The target is a 2Fe-2S ferredoxin-type domain-containing protein from Paracoccaceae.

Target sequence: MPDVTFLNIARTVEVQDGETILSAALAASIDYPHGCKSGRCGRCKTRLVEGAVDLFEHSRFALPPEERAAGLILACRAVPTGNASIVWLEGDATTRPFDTLRGEVV

Starting minibinder sequence: SRRRRLRRYFRRTMRRLFRNASGSFRREVERFLRRLYRKASPEGREYVDDILYMLRRYRNWSNEDIYEMVMEFLEDFEENPELIEDFDFDD

In silico complex, binder last:
């Protein structure tokens, strides 16, 4: 079972096989940013600092391909494949990345 | 069924707003979402807040992107009709 380190709070949590990072965080009572939990809203957007995940179905509006390529994931749809470390991005992000990352849809 | 009626209503409404928008489609969508918010249960209002959150994050979306993104969210209401408490959909 992979261990995920939540660098925001310097805490490591064991993630069950097939469990998402968000599910494990909530089960550990971590106040993790979330909303829809279905990969549509992007509130759980997270920087994958080290390790790897399987990233399941999600909206390209919530996580454009270029953000995925830059190491961002959605914690509600990400299942770690080994030990990992992450930094969640704080809730209401009206940041420049979305302004500059309006994706072209393939 | 309630699911089918919601889907038809959402598609008809969003298509109408898209066809009639002359550069204010985002504003018309926000107005529609505010109406949906008033009819939604407390849980349904969280879904509407998520849609509005996404609109605020992407200022440069085309009308086509907005349409597609909003329709993706509205699927949650279609799958969970109870999120709308007091709804009278005119066809």
């Amino acid at each position: 079972m992979p261990d995920v380190t939540f660098l925001n709070i310097a805490r490591t949590v064991e993630v069950q096989d097939g469990e998402t990072i968000l599910s494990a965080a909530l089960a550990a009572s971590i106040d993790y940013p979330h909303g829809c939990k279905s990969g549509r809203c992007g509130r759980c957007k997270t920087r994958l600092v080290e390790g790897a995940v399987d990233l399941f179905e999600h909206s390209r509006f919530a996580l454009p391909p270029e953000e995925r390529a830059a190491g961002l994931i959605l914690a509600c749809r990400a299942v770690p494949t080994g030990n990992a470390s992450i930094v969640w991005l704080e809730g209401d992000a009206t940041t420049r990345p979305f302004d500059t990352l309006r994706g072209e849809v393939v | 069924s309630r699911r089918r009626r919601l889907r038809r209503y959402f598609r008809r409404t969003m298509r109408r707003l898209f066809r009639n928008a002359s550069g204010s489609f985002r504003r018309e969508v926000e107005r529609f979402l505010r109406r949906l918010y008033r009819k939604a249960s407390p849980e349904g209002r969280e879904y509407v807040d998520d849609i509005l959150y996404m609109l605020r994050r992407y200022r440069n979306w085309s009308n086509e992107d907005i349409y597609e993104m909003v329709m993706e969210f509205l699927e949650d209401f279609e799958e969970n009709p109870e999120l709308i408490e007091d709804f009278d959909f005119d066809d």

All structures and binding changes here are computational predictions, not measurements.

## Trial 1: Positions 54 and 73

Binder Met54, in helix 3, packs against target Cys41, Phe61 and Ala62. Binder Phe73, in helix 4, rests on target Arg40 and Cys41. What happens to binding with Met54→Thr and Phe73→Asp?

Prediction: It likely goes down.

The variant cannot be placed reliably on the target. Both replacements are smaller and more polar, which probably strips nonpolar cover from target Cys41. The starting design remains the current lead.

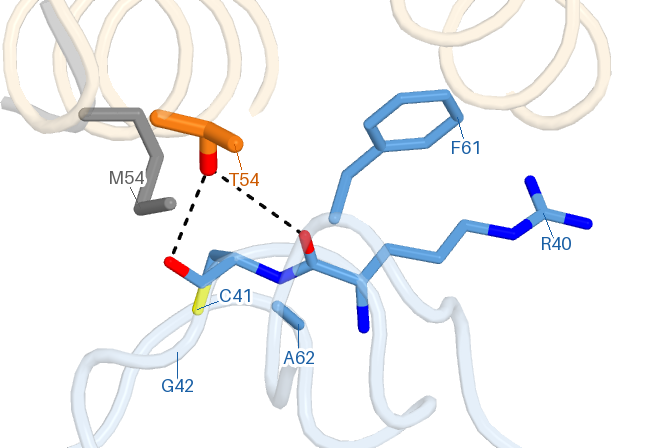
Met54→Thr near target Cys41, Phe61 and Ala62, with the old side chain gray, the new one orange and target residues blue. Dashes in these pictures mark polar contacts in a single prediction; the discussion ignores those that don't recur across predictions.

## Trial 2: Positions 59 and 65

Binder Arg59, in a loop, has no steady target contact. Binder Asp65, in helix 4, forms a salt bridge with target Arg60 and lies against Phe61. Is the Arg59→Pro, Asp65→Arg variant better, worse or tied?

Prediction: Worse.

No dependable bound arrangement emerges. Arg65 would bring positive charge toward target Arg60, while proline could distort the binder's loop. Either might be responsible.

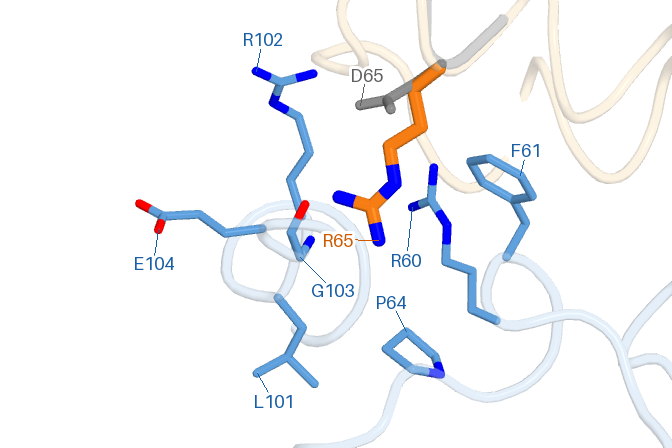
Asp65→Arg near target Arg60 and Phe61, with the variant laid onto the earlier design's pose.

## Trial 3: Positions 65 and 72

In helix 4, binder Asp65 pairs with target Arg60, and binder Glu72 hydrogen-bonds to target Ser59 and, through a backbone bond, to Arg40. Both touch target Phe61. Do Asp65→Glu and Glu72→Met leave affinity intact?

Prediction: No, affinity drops.

The binder's placement becomes uncertain. Methionine cannot reproduce glutamate's side-chain hydrogen bonding, and Glu65 keeps the charge but may reach too far. The effects cannot be separated.

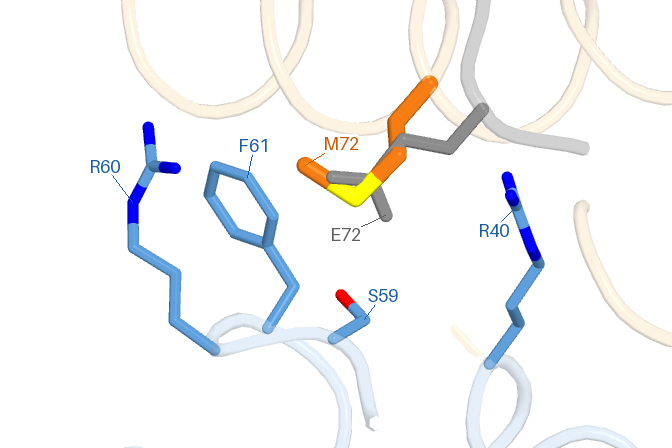
Glu72→Met beside target Arg40, Ser59 and Phe61.

## Trial 4: Positions 30 and 52

Neither binder Glu30, in helix 2, nor binder Leu52, in helix 3, touches the target consistently. Do Glu30→Tyr and Leu52→Ala affect binding?

Prediction: They seem to, and binding improves.

Tyr30 packs against target Phe98 and Val106, and Ala52 against target Pro97 and Phe98. Binder Leu33 also gains contact with target Phe98, and binder Asp49 with target Arg96 and Pro97. Plausibly, the smaller alanine makes room for this target loop while tyrosine offers it an aromatic surface. Both mutations carry forward, with the credit belonging to the pair.

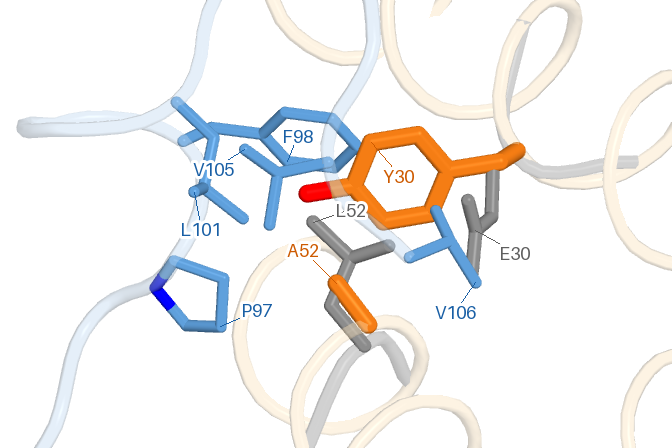
Glu30→Tyr and Leu52→Ala near target Pro97, Phe98 and Val106, with the old binder laid onto the new pose.

## Trial 5: Positions 47 and 58

Binder Tyr47, in helix 3, makes no lasting target contact, while binder Tyr58, in a loop, hydrogen-bonds to target Lys45. How do Tyr47→Met and Tyr58→Lys change affinity?

Prediction: They probably raise it.

Neither new residue holds a steady contact with the target, and the hydrogen bond is gone, so the contacts do not explain the gain. Both mutations join the current lead.

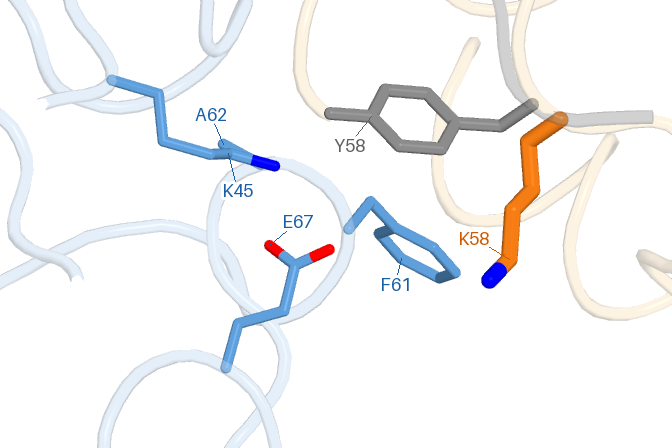
Tyr58→Lys with target Lys45, Phe61, Ala62 and Glu67.

## Trial 6: Positions 30 and 72

Binder Tyr30, in helix 2, lies against target Phe98. Binder Glu72, in helix 4, engages target Arg40, Ser59 and Phe61. What happens to binding with Tyr30→Arg and Glu72→Lys?

Prediction: It likely falls sharply.

Arg30 still packs against target Phe98, but Lys72 loses its hold on the target. A new salt bridge from binder Lys58 to target Glu67 does not compensate. Reversing the charge near target Arg40 is the likelier culprit, though Arg30 may contribute.

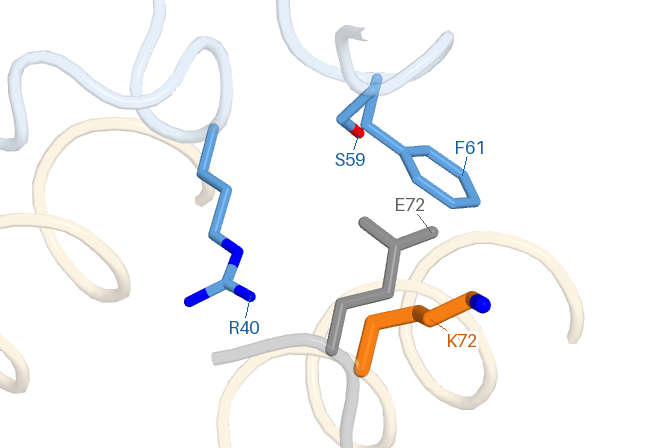
Glu72→Lys beside target Arg40, Ser59 and Phe61.

## Trial 7: Positions 49 and 50

In helix 3, binder Asp49 makes backbone hydrogen bonds with target Arg43 and Phe98, pairs with Arg96, and packs along Arg96, Pro97 and Phe98. Binder Asp50 pairs with target Arg43, hydrogen-bonds to the Cys36 backbone and touches Gly35 and Cys41. Is the Asp49→Met, Asp50→Met variant better, worse or tied?

Prediction: Far worse.

No convincing complex is found. Uncharged methionines cannot form salt bridges and accept hydrogen bonds poorly, so the polar network joining these target loops to the binder probably unravels.

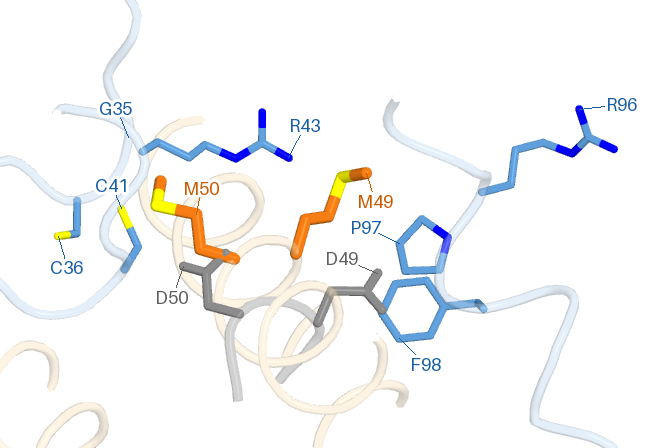
Asp49→Met and Asp50→Met among target Cys36, Arg43, Arg96 and Phe98.

## Trial 8: Position 57

Binder Arg57, in helix 3, forms a salt bridge with target Asp92. Does Arg57→Lys leave affinity intact?

Prediction: Yes, it is about the same.

Lys57 makes the same bridge, suggesting that either long, positive side chain can serve. The current lead keeps arginine.

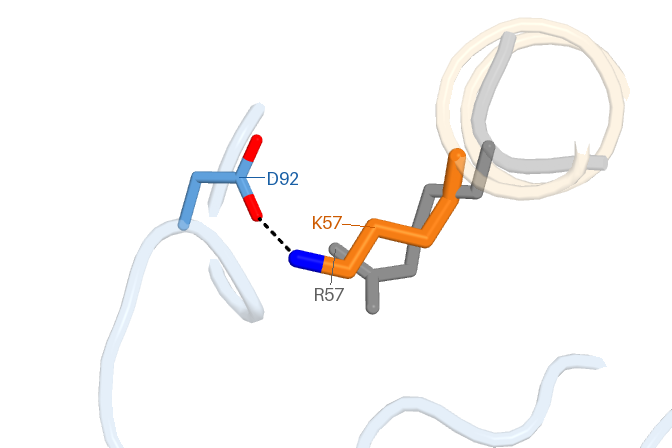
Arg57→Lys beside target Asp92.

## Trial 9: Positions 57 and 76

Binder Arg57, in helix 3, pairs with target Asp92, and binder Asp76, in helix 4, with target Arg40. Do Arg57→Tyr and Asp76→Trp affect binding?

Prediction: They seem to, and binding weakens.

Tyr57 touches and hydrogen-bonds to target Asp92, while Trp76 finds no regular partner. Losing the charge pairing probably costs more than the aromatic rings return, although each mutation's share is unknown.

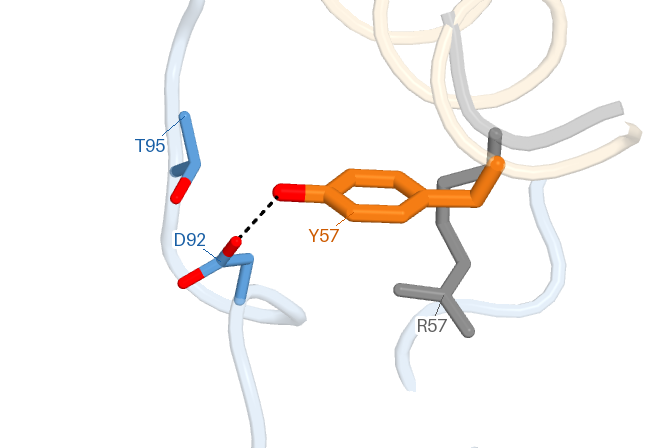
Arg57→Tyr near target Asp92 and Thr95.

## Trial 10: Position 65

Binder Asp65, in helix 4, bridges to target Arg60 and lies against Phe61. How does Asp65→Phe change affinity?

Prediction: It probably lowers it.

Phe65 only grazes target Phe61, and the salt bridge disappears. Elsewhere, binder Asp50 loses contact with target Gly35, and binder Lys58 pairs with target Glu67. Together with the arginine and glutamate variants, this suggests that a short acid suits position 65, though only this trial changes it alone.

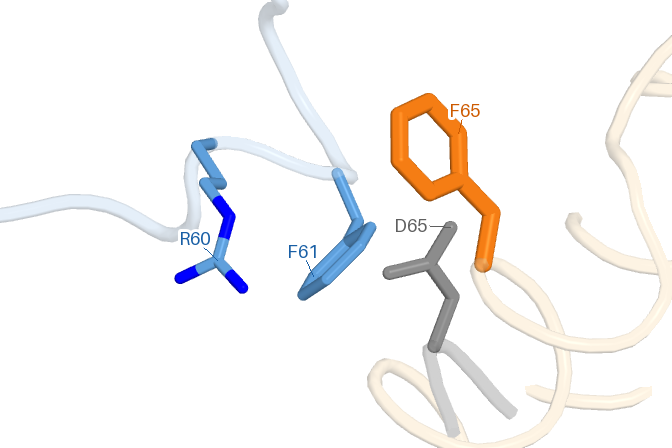
Asp65→Phe beside target Arg60 and Phe61.

## Trial 11: Positions 49 and 73

Binder Asp49, in helix 3, engages target Arg43, Arg96, Pro97 and Phe98. Binder Phe73, in helix 4, covers target Arg40 and Cys41. What happens to binding with Asp49→Lys and Phe73→Met?

Prediction: It likely goes down a long way.

The binder has no clear position on the target. Lysine would put positive charge among target arginines, and flexible methionine may cover Cys41 less well than a flat ring does.

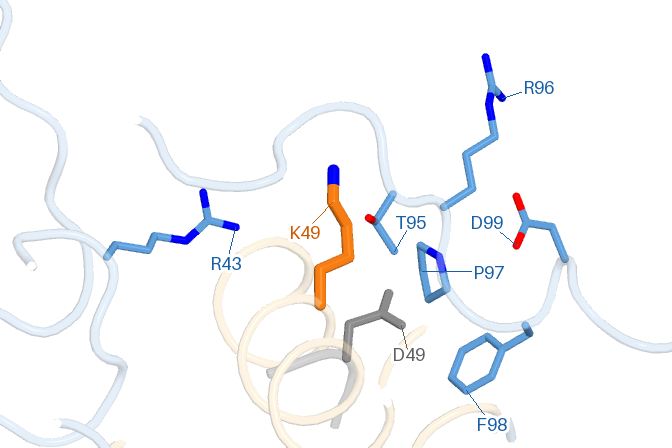
Asp49→Lys near target Arg43, Arg96, Pro97 and Phe98.

## Trial 12: Position 46

Binder Glu46, in helix 3, just brushes target Arg96. Is the Glu46→Tyr variant better, worse or tied?

Prediction: A tie.

Tyr46 packs against target Arg96, a common arrangement for an aromatic ring and an arginine, but the added contact brings no clear benefit. The current lead keeps glutamate.

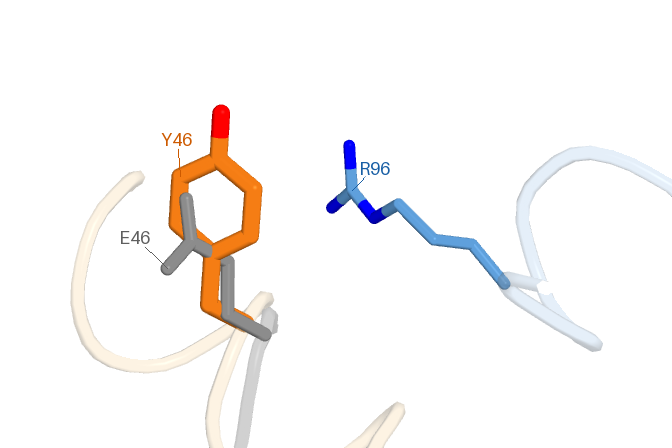
Glu46→Tyr beside target Arg96.

## Trial 13: Positions 54 and 57

In helix 3, binder Met54 sits against target Cys41 and Phe61, and binder Arg57 pairs with target Asp92. Do Met54→Leu and Arg57→Lys leave affinity intact?

Prediction: Yes, it is roughly unchanged.

Leu54 keeps methionine's partners and adds target Ala62, while Lys57 preserves the salt bridge. Binder Tyr53 now touches target Asp92, and binder Lys58 pairs with target Glu67. Retaining each position's chemical character seems sufficient in this combination, but neither mutation is adopted.

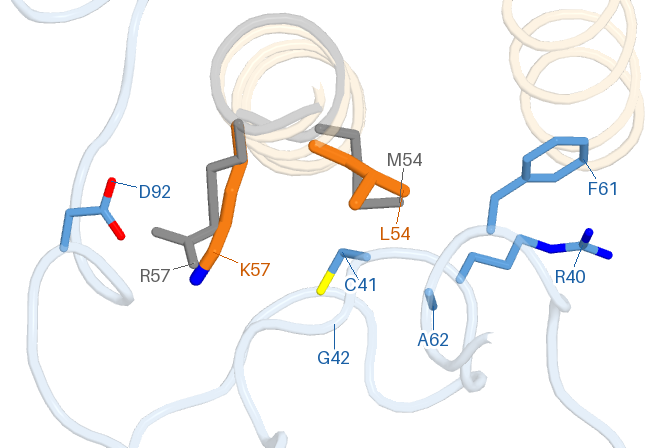
Met54→Leu and Arg57→Lys near target Cys41, Phe61, Ala62 and Asp92.

## Trial 14: Position 73

Binder Phe73, in helix 4, rests on target Arg40 and Cys41. Does Phe73→Val affect binding?

Prediction: It seems to, and binding weakens.

Val73 scarcely reaches target Arg40 and misses Cys41, and binder Asp50 loses target Gly35. New contacts from binder Tyr53, Met54 and Lys58 to target Asp92, Arg40 and Glu67, respectively, do not make up the difference. Being nonpolar is apparently not enough here, and the ring's size and shape probably matter.

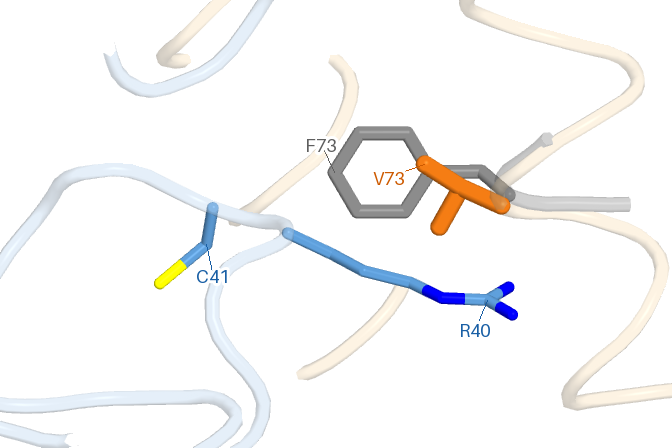
Phe73→Val beside target Arg40 and Cys41.

## Trial 15: Position 74

Binder Leu74, in helix 4, has no regular contact with the target. How does Leu74→Phe change affinity?

Prediction: It probably raises it.

Phe74 does not engage the target either, but binder Tyr53 gains packing against target Asp92, and binder Asp76 against target Arg40. The larger side chain may adjust how the binder's helices sit, an indirect effect that the contacts cannot confirm. Phe74 enters the current lead.

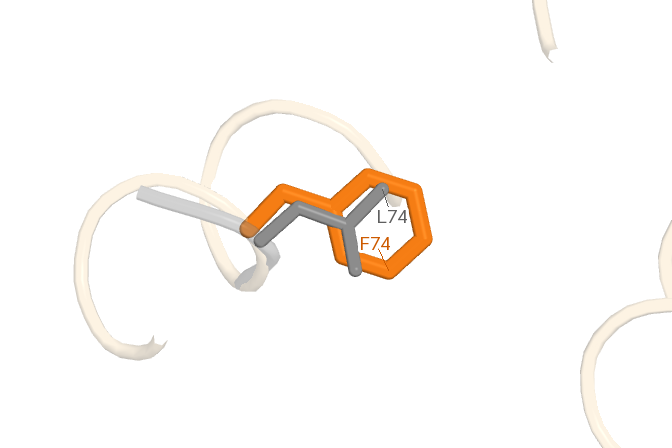
Leu74→Phe, with no target residue close enough to be drawn.

## Trial 16: Position 87

Binder Phe87, in a loop near the chain's end, makes no sustained target contact. What happens to binding with Phe87→Tyr?

Prediction: It likely stays put.

Tyr87 also stays clear of the target, so its added hydroxyl presumably has little to offer the interface. The current lead keeps phenylalanine.

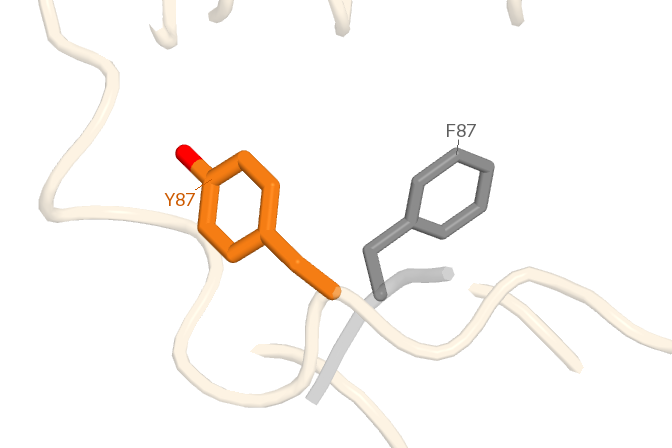
Phe87→Tyr, with no target residue near enough to show.

## Trial 17: Position 49

Binder Asp49, in helix 3, makes backbone hydrogen bonds with target Arg43 and Phe98 and packs along Arg96, Pro97 and Phe98. Is the Asp49→Tyr variant better, worse or tied?

Prediction: Much worse.

Tyr49 packs against target Arg43, Arg96 and Pro97, but the hydrogen bonds vanish. Binder Tyr30 also loses target Phe98, and binder Tyr53 loses target Ala93 and Pro97. A compact acid probably holds this target loop where its neighbors can reach it. That fits the methionine and lysine variants too, and here the mutation acts alone.

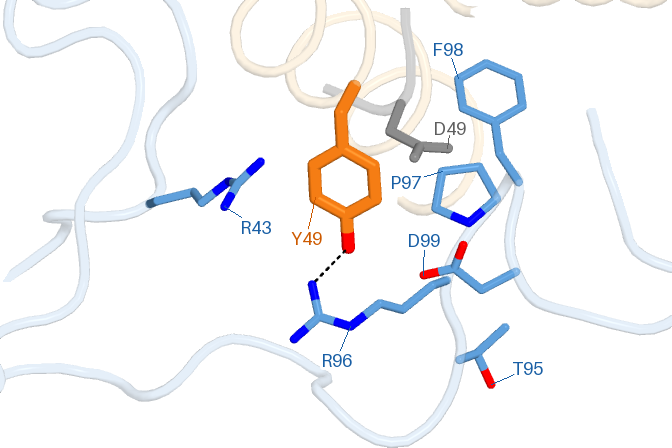
Asp49→Tyr among target Arg43, Arg96, Pro97 and Phe98.

## Trial 18: Position 56

Binder Arg56, in helix 3, packs against target Pro97. Does Arg56→Asn leave affinity intact?

Prediction: No, affinity actually increases.

Asn56 makes only glancing contact with target Pro97, and binder Tyr53 loses its packing there, so the contacts do not account for the gain. Removing bulk or positive charge near this arginine-rich surface might help. Asn56 is carried into the current lead.

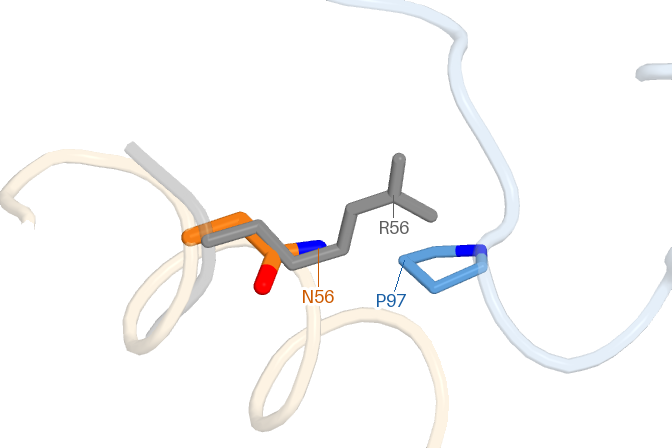
Arg56→Asn beside target Pro97.

## Trial 19: Position 54

Binder Met54, in helix 3, lies against target Cys41 and Phe61. Does Met54→Leu on its own affect binding?

Prediction: It seems to, and binding weakens.

Leu54 keeps the same partners, and binder Lys58 gains a salt bridge with target Glu67, so the contacts leave the loss unexplained. Leucine tied when paired with Arg57→Lys in an earlier lead, which suggests that its fit depends on the surrounding sequence. Methionine stays.

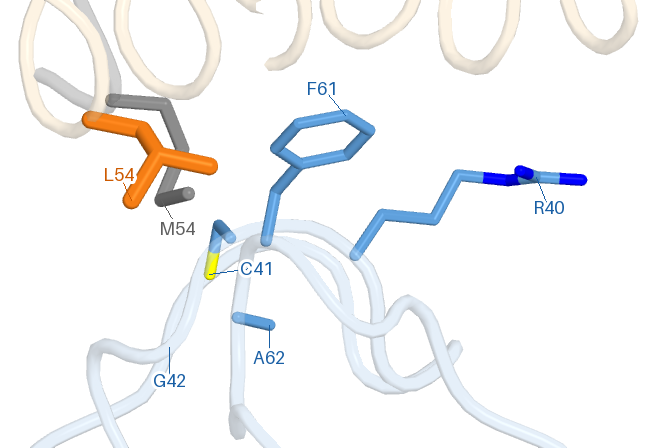
Met54→Leu near target Cys41, Phe61 and Ala62.

## The final design

The best design is the one from trial 18, carrying Glu30→Tyr, Tyr47→Met, Leu52→Ala, Arg56→Asn, Tyr58→Lys and Leu74→Phe. It is predicted to bind far better than the start, with a confidently modelled interface.

Final sequence: SRRRRLRRYFRRTMRRLFRNASGSFRREVYRFLRRLYRKASPEGREMVDDIAYMLNRKRNWSNEDIYEMVMEFFEDFEENPELIEDFDFDD

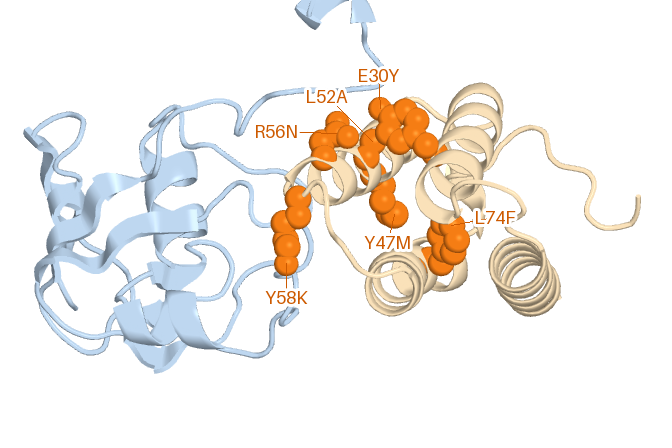
The final complex, with the target pale blue, the binder pale orange and side chains that differ from the start as orange spheres.

## What the predictions favor

Against this target's arginine-rich loops, the predictions favor well-placed acids. Binder Asp49 has the strongest support, hydrogen-bonding to the backbone of target Phe98. Binder Asp65 pairs with target Arg60. Binder Asp50 faces target Arg43, and binder Glu72 and Asp76 face target Arg40, though these were only changed alongside other positions. Binder Glu68 and Glu75 also pair with target arginines but are untested. Opposite target Asp92, binder position 57 accepts either arginine or lysine.

The predictions also favor close nonpolar packing. Binder Phe73 and Met54 cover target Cys41, and Met54 joins binder Trp61 and Met69 around target Phe61. Target Phe98 is cradled by binder Tyr30, Leu33, Arg34, Tyr37, Val48 and Ala52, a site that emerges with an aromatic residue at 30 and a small one at 52. Asn56, Phe74 and the Met47–Lys58 combination are favored for less evident reasons.

The changes to avoid, on these predictions, are replacing the interface acids with positive or bulky nonpolar residues, shrinking Phe73, and trading hydrogen bonds for packing alone. An added contact is no guarantee of improvement: the bridge from binder Lys58 to target Glu67 appears repeatedly in variants predicted to be no better, or worse.